The target is a rhodanese-like domain-containing protein from Pseudomonadota.

Target sequence: MKRSITPSELAKRLETGGAPLILDVRRTEDAQADPSQVPGAEGRDPTEAEVWAAELPPDREVVIYCKHGRSISNTVLETLQARGVNACFIEGGLTAWNEAADDKPHVEKS

Starting binder sequence: SERRREVRRYVLRRYFEAVDREDDFLEAILRRLEEHGAPEEARERAERAFEENQRDLEERLLEILREARSREEAERLAEVYLTN

The predicted pose of the binder on its target:
């Protein structure tokens, strides 16, 4: 599995079913300040990744994200991979995800 | 142990505060460079400086984790190593 997935790739995965387990690993303070989330995401405290990684379903693909996809996501990914979890992070984090949604208002369905 | 887990959690919290601050700075720099049409070399220099700083912060994290034996000691070390 690649280390990262783009917002566009993840959006396609969410539309077609079989979605990965999506984990919001932002610092608690950042998640409280901006409560927006990738659809279906569950919050996880990044300082406790070693604890909650042990509780993840063993065969499930995992996608994590932080604010910008450059710092916290890398640290958490290393923890998950050390435990054999099939994981990657969102390229550009929540910022890129939200920008992709803003740049692409859904065309109307008839 | 509970104490060791508490110390580690505190240290990681302070570390993530520091890296997030630096990540926010890089994001602001990259946005400004794009807005002004800066050459790609300016972007590359900013990213390299960020990566170097992240390695420094990670080394400091590891030093604190090796040295701290209590929450109080971790607080003191984090103040020295993670706040510039």
């Amino acid at each position: 599995m690649k280390r990262s997935i783009t917002p566009s790739e993840l959006a396609k995965r969410l539309e077609t079913g079989g979605a990965p387990l999506i984990l919001d690993v932002r610092r608690t303070e950042d998640a409280q300040a901006d409560p927006s989330q990738v659809p279906g995401a569950e919050g996880r405290d990044p300082t406790e990744a070693e604890v909650w990684a042990a509780e993840l379903p063993p065969d499930r693909e995992v996608v994590i994200y932080c604010k910008h996809g450059r710092s916290i996501s890398n640290t958490v990914l290393e923890t998950l991979q050390a435990r054999g979890v099939n994981a990657c992070f969102i390229e550009g984090g929540l910022t890129a995800w939200n920008e992709a949604a803003d740049d692409k208002p859904h065309v109307e369905k008839s | 142990s509970e104490r060791r887990r508490e110390v580690r959690r505190y240290v990681l919290r302070r570390y993530f505060e520091a890296v997030d601050r630096e990540d926010d700075f890089l994001e602001a720099i990259l946005r400004r460079l794009e807005e002004h049409g800066a050459p790609e070399e300016a972007r590359e220099r900013a990213e390299r400086a960020f990566e170097e700083n992240q390695r420094d912060l990670e080394e400091r994290l590891l030093e604190i984790l090796r040295e701290a034996r209590s929450r109080e000691e971790a607080e003191r070390l984090a103040e020295v190593y993670l706040t510039n």

All structures and binding outcomes described here are computed predictions, and none comes from an experiment.

## Round 1

The binder mutations Leu12→Ile + Glu27→Asp give a poorer predicted binder than the starting design, which remains the running best. Ile12 still rests against target Thr47. Asp27 keeps its contact with target His68 but loses the salt bridge to target Arg70. The shorter acid or the different shape of isoleucine could be responsible, and this pair does not separate them.

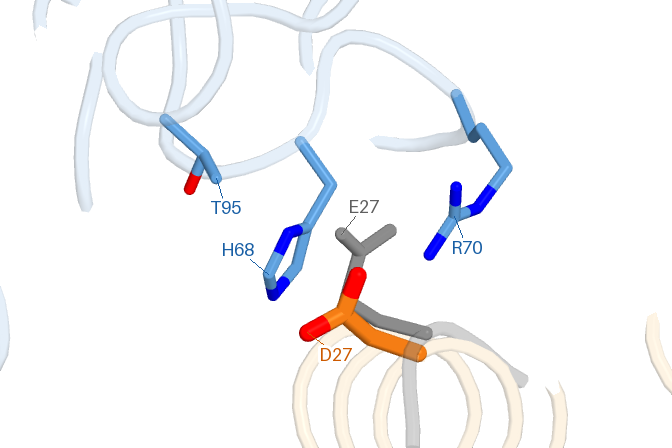
Glu27→Asp beside target His68, Arg70 and Thr95, with the old side chain in gray, the new one in orange and target residues in blue. These views use one predicted model apiece and draw its polar contacts as dashes; the text counts only contacts that most of the models share.

## Round 2

Val19→His + Asp24→Phe is predicted to be very harmful. In the running best, Val19 sits against target Ser71, while Asp24 forms a salt bridge with target Lys67 and a hydrogen bond with target His68. Neither replacement holds a steady contact, and the binder shifts. Phenylalanine cannot reproduce the acid's polar interactions, a plausible cause, though the larger residue at 19 may contribute.

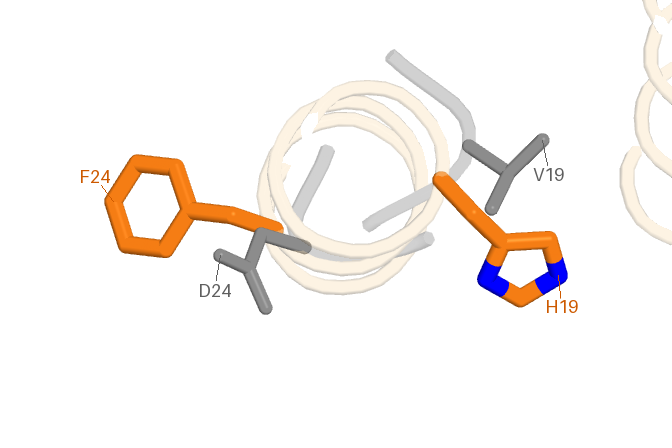
Val19→His + Asp24→Phe, with the old binder laid onto the new pose and no target residue near enough to draw.

## Round 3

Arg8→Lys + Arg13→Leu is predicted to be harmless, but brings no gain and is not kept. Lys8 preserves the salt bridge to target Glu50 without arginine's packing. Leu13 settles against target Thr47, which Arg13 only grazes, and binder Arg9 gains a salt bridge to target Asp45. These changes may offset one another or simply matter little.

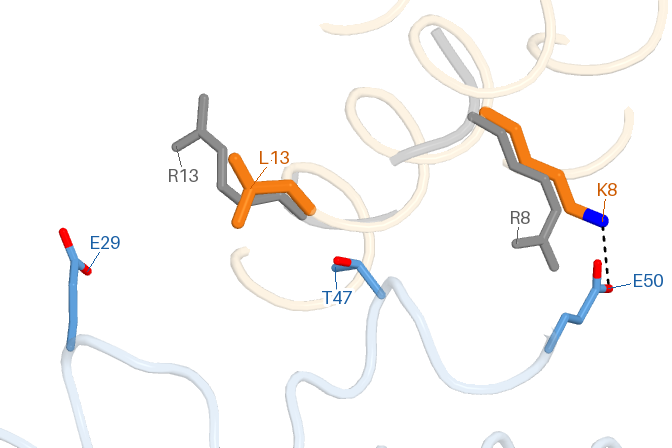
Arg8→Lys + Arg13→Leu with target Glu29, Thr47 and Glu50.

## Round 4

With Glu17→Tyr + Glu27→Asp, the design is expected to bind about as well as the running best, which stays. Tyr17 removes a negative charge near target Glu29 but only brushes target Arg27. Asp27 again lacks the salt bridge to target Arg70, and binder Asp23 loses its own. Set beside round 1, this suggests either that Ile12 causes the earlier drop or that Tyr17 compensates here.

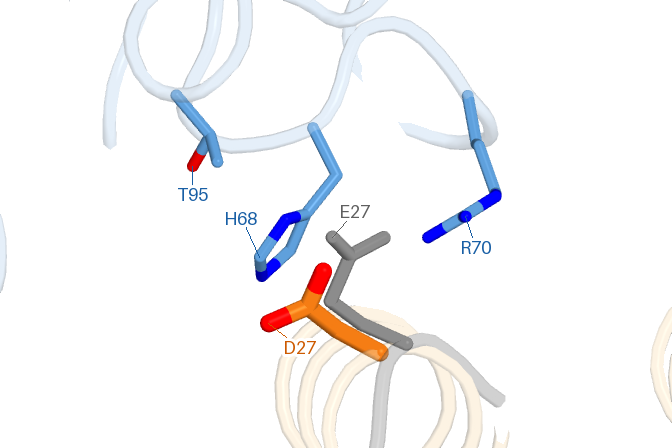
Glu27→Asp with target His68, Arg70 and Thr95.

## Round 5

Arg8→Asn + Glu17→Trp makes neither a better nor a poorer predicted binder and is set aside. Asn8 gives up the contact with target Glu50, while Trp17 lies against target Arg27, as glutamate does. Target Arg70 exchanges its salt bridge with binder Asp23 for one with binder Glu47. The charge pair at position 8 appears dispensable, at least in this combination.

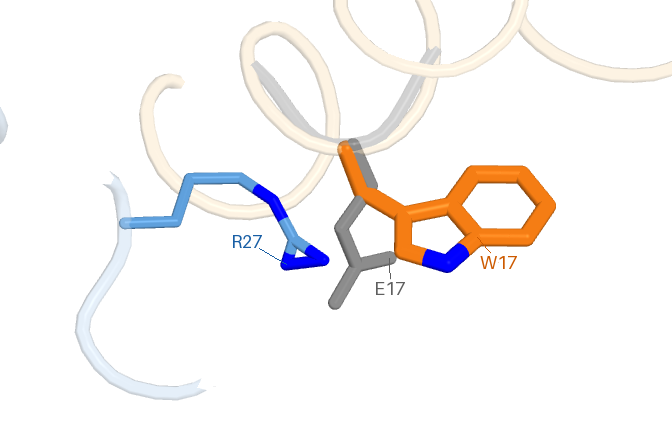
Glu17→Trp beside target Arg27.

## Round 6

The pair Arg9→Gln + Leu30→Lys is predicted to be harmless, leaving the running best unchanged. Gln9 replaces a salt bridge to target Glu48 with hydrogen bonds and packing to both target Thr47 and Glu48, so a neutral polar side chain seems workable here. Lys30 puts a positive charge near target Arg70, with no evident net cost to the pair.

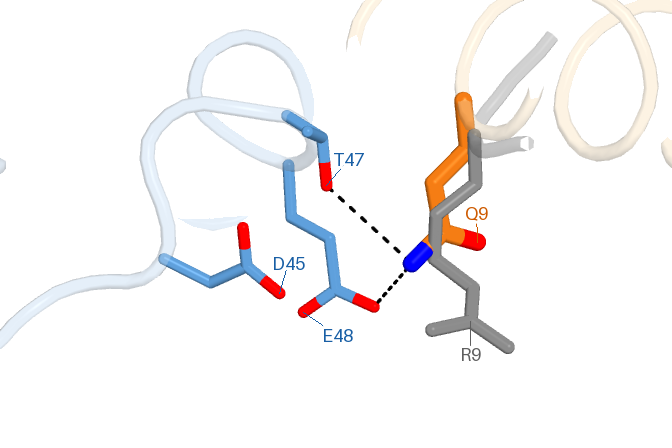
Arg9→Gln with target Asp45, Thr47 and Glu48.

## Round 7

Tyr15→Phe + Asp23→Tyr yields a much poorer predicted binder. Asp23 makes a salt bridge and a backbone hydrogen bond with target Arg70, and also hydrogen-bonds to target Ser71. Tyr23 still leans on target His68 and Arg70 but makes none of those polar links. Their loss is a likely explanation, although Phe15, which like tyrosine only skims the target, cannot be cleared.

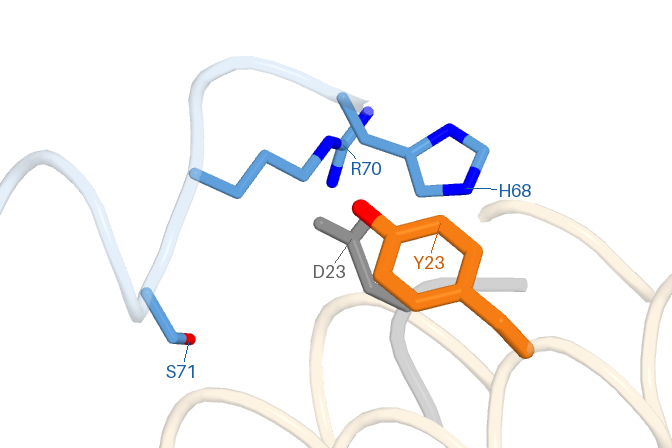
Asp23→Tyr with target His68, Arg70 and Ser71.

## Round 8

The variant carrying Tyr15→Ala + Phe16→Tyr is expected to be a far weaker binder. Tyr16 touches the same target residues as Phe16, namely Arg27, Pro46, Thr47, Ile72 and Thr75, and Ala15 loses only a glancing contact with target Thr75. The contacts do not explain so large a drop. The added hydroxyl may suit this partly nonpolar patch badly, or the ring at 15 may support the binder's own fold.

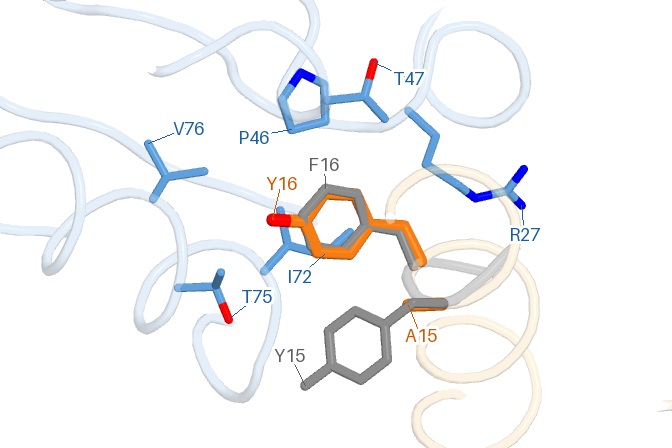
Tyr15→Ala + Phe16→Tyr with target Arg27, Pro46, Thr47, Ile72, Thr75 and Val76.

## Round 9

Tyr15→Ile + Leu26→Ala is predicted to be harmful. Neither new residue keeps a steady hold on the target. Target Arg70 loses the packing of binder Leu26 and Phe50, and its salt bridge with binder Asp23 gives way to one with Glu47. Leucine may provide useful nonpolar cover for that long arginine side chain, but the loss of Tyr15 again confounds the reading.

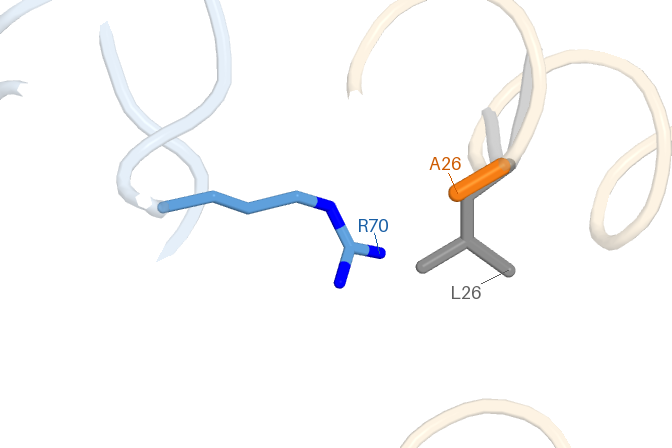
Leu26→Ala beside target Arg70.

## Round 10

Phe50→Ile + Glu58→Asn, both on the binder's second helix, produces a comparable predicted binder and is not carried forward. Ile50 takes over the contact with target Arg70, suggesting that an aromatic ring is unnecessary there. Asn58 removes a negative charge near target Glu78 and lightly touches target Thr75, without any overall benefit.

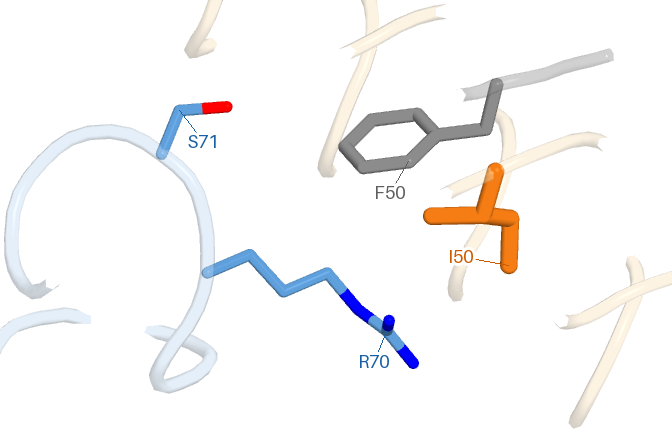
Phe50→Ile with target Arg70 and Ser71.

## Round 11

Arg8→Val + Leu26→Ile is predicted to be severely harmful. The variant cannot be placed on the target with confidence, so it is unknown what replaces the old contacts with target Glu50 and Arg70. Both new residues branch at the beta carbon, which helices tend to disfavor. Since round 5 tolerates the loss of Arg8, a less stable helix or a poor fit at 26 seems likelier than the missing charge.

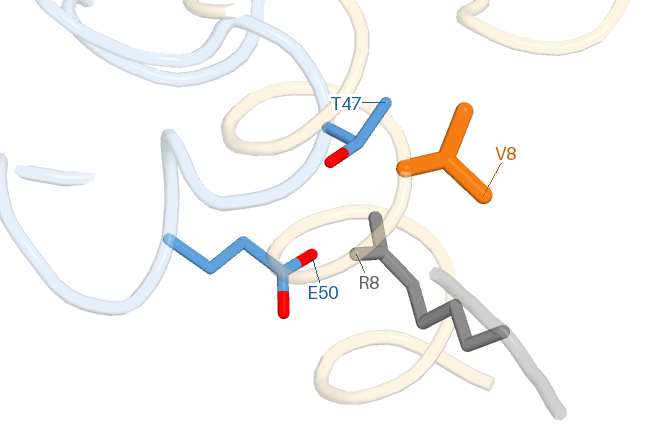
Arg8→Val with target Thr47 and Glu50, the variant laid onto the earlier design's pose.

## Round 12

With Tyr15→Thr + Glu17→Met, a much weaker binder is expected. No reliable pose emerges to compare with the old contacts of Tyr15 near target Thr75 and Glu17 against target Arg27. Position 17 accepts other residues in rounds 4 and 5, whereas every pair that replaces Tyr15 fares poorly. This hints at a structural role for the tyrosine, though no variant isolates it.

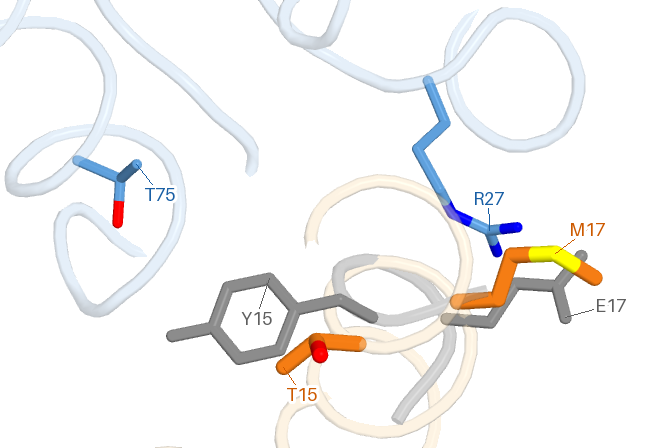
Tyr15→Thr + Glu17→Met with target Arg27 and Thr75.

## Round 13

Val19→Ala + Glu27→Ile gives a better predicted binder and becomes the running best. Ala19 eases away from target Ser71, and binder Asp23 gains a hydrogen bond to that serine's backbone. Ile27 keeps the packing against target His68. Target Arg70 loses its salt bridges to binder positions 23 and 27 and most of its contact with Phe50, pairing with binder Glu47 instead. A small residue at 19 may let the helix seat better, or a nonpolar one at 27 may suit the histidine ring; neither can be credited alone.

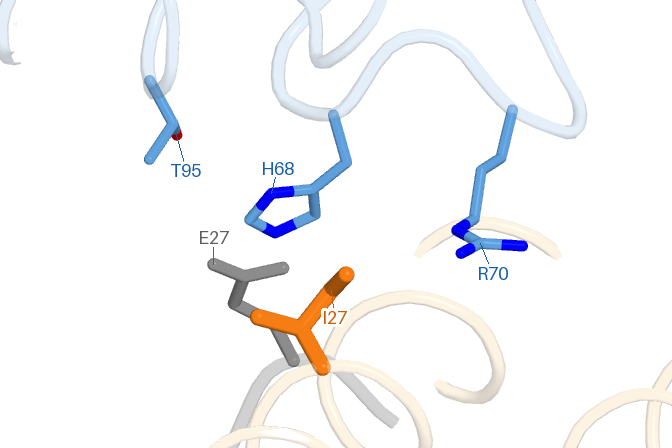
Glu27→Ile with target His68, Arg70 and Thr95.

## Round 14

Adding Asp20→Glu + Phe50→His is predicted to be helpful, and both mutations join Ala19 and Ile27 in the running best. Glu20 retains the salt bridge to target Arg27 and stays near the like-charged target Asp30, but its packing moves from target Arg27 and Ile72 to Lys67. His50 only grazes target Arg70, like the phenylalanine it replaces. The acid's longer reach is the more visible change and may explain the gain, though it is not tested alone.

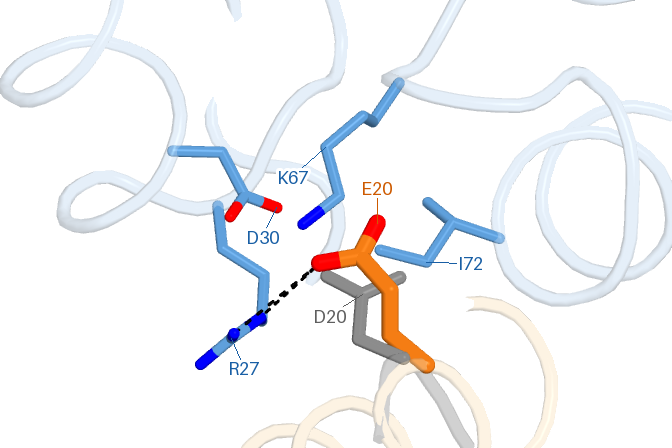
Asp20→Glu with target Arg27, Asp30, Lys67 and Ile72.

## Round 15

Arg13→Glu + Phe16→Leu is expected to bind about as strongly as the new running best and is not adopted. Glu13 loses a faint contact with target Thr47, and Leu16 leaves the whole patch that phenylalanine occupies. The binder takes a different pose, so the level outcome is no evidence that leucine can fill the same site.

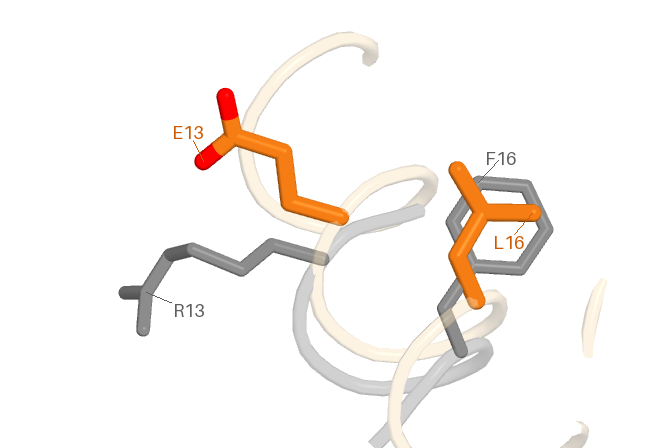
Arg13→Glu + Phe16→Leu, with the old binder laid onto the new pose and no target residue within drawing range.

## Round 16

Arg13→Glu + Glu22→Asp results in a poorer predicted binder. Position 13 brushes target Thr47 before and after, position 22 has no steady target contact in either form, and binder Glu17 gains packing against target Arg27. These contacts do not account for the decline. Aspartate's lower helix propensity or the charge reversal at 13 might.

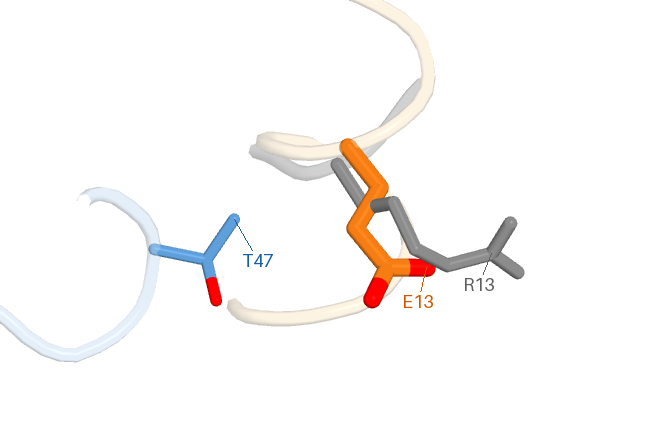
Arg13→Glu beside target Thr47.

## Round 17

Glu2→Arg + Phe16→Leu is predicted to be harmless, and the running best stands. Neither residue at position 2 engages the target. Leu16 again holds none of phenylalanine's contacts, and the pose again differs. Its recurrence with another partner mutation suggests that Phe16 helps set the binder's placement.

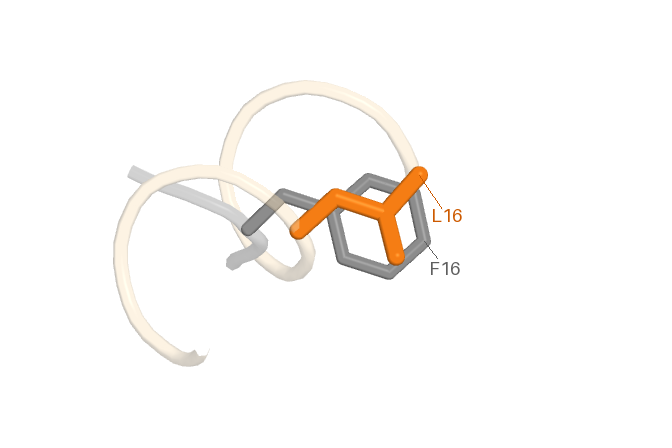
Phe16→Leu, with the old binder overlaid on the new pose and no target residue close enough to show.

## Round 18

The charge reversals Arg8→Glu + Glu35→Arg leave an equally good predicted binder, which is not kept. Glu8 loses the salt bridge to target Glu50, and in a different pose Arg35 comes into light contact with target Glu48. Moving the positive charge along the helix may encourage another alignment against these acidic target residues.

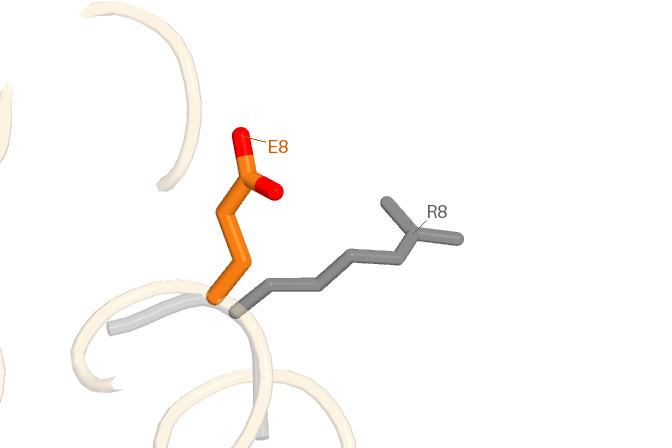
Arg8→Glu, with the old binder laid onto the new pose and no target residue near enough to appear.

## Round 19

Phe16→Leu + Gln54→Ile is predicted to be neither helpful nor harmful and does not displace the running best. Leu16 again lacks a steady contact, and Ile54 cannot make glutamine's hydrogen bond to target Ser71. The pose shifts, and the salt bridges from binder Arg9 to target Glu48 and binder Arg31 to target Glu99 disappear. The contacts leave it unclear why these losses carry no net penalty.

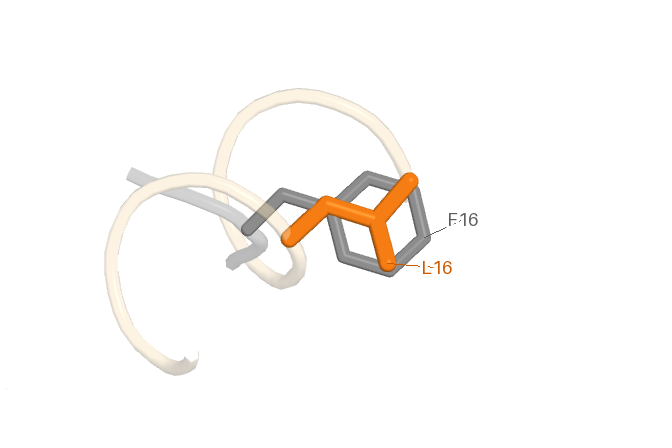
Phe16→Leu, with the old binder superposed on the new pose and no target residue close enough to draw.

## The final design

The overall best is the round 14 design, carrying Val19→Ala + Asp20→Glu + Glu27→Ile + Phe50→His. It is a far better predicted binder than the start, and its interface is modelled with confidence.

Final binder sequence: SERRREVRRYVLRRYFEAAEREDDFLIAILRRLEEHGAPEEARERAERAHEENQRDLEERLLEILREARSREEAERLAEVYLTN

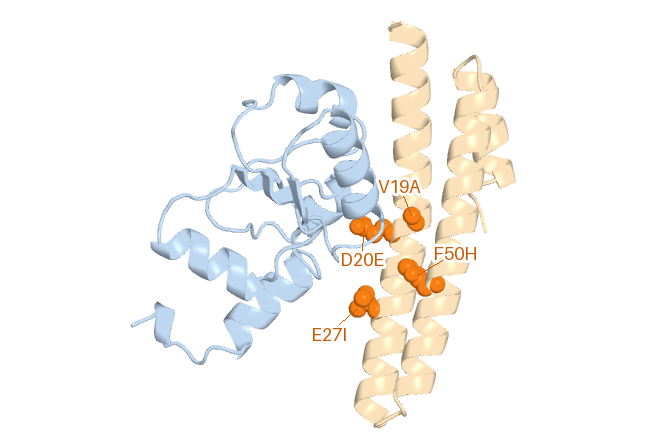
The whole final complex, with the target in pale blue, the binder in pale orange and side chains that differ from the start as orange spheres.

## What the predictions favor

The predictions favor a first helix that presents acids to the target's basic and polar residues. Binder Glu20 pairs with target Arg27, Asp24 with target Lys67 and His68, and Asp23 hydrogen-bonds to target Ser71 while resting against Arg70. From the second helix, Glu47 supplies the salt bridge to target Arg70 and Gln54 a hydrogen bond to target Ser71.

Nonpolar side chains flank these acids: binder Leu12 on target Thr47, Leu26 on target Arg70, Ile27 on target His68, and Phe16 among target Arg27, Pro46, Thr47, Ile72 and Thr75. Phenylalanine appears to hold this pose, since variants with Leu16 keep similar predicted binding but always move. A small Ala19 is favored together with Ile27, and Glu20 together with His50.

The edges look more permissive. Binder Arg8, Arg9 and Arg31 pair with target Glu50, Glu48 and Glu99, respectively, yet neutral polar residues are tolerated at 8 and 9. Variants that remove the like charges at binder positions 17 and 58 show no predicted gain.

The predictions argue against aromatic replacements for binder Asp23 or Asp24, histidine at 19, tyrosine at 16, alanine or isoleucine at 26, and replacing Tyr15 despite its slight target contact. Valine at 8, isoleucine at 12 and aspartate at 22 also deserve caution. Each of these warnings is inferred from paired mutations, so the share of any single residue remains uncertain.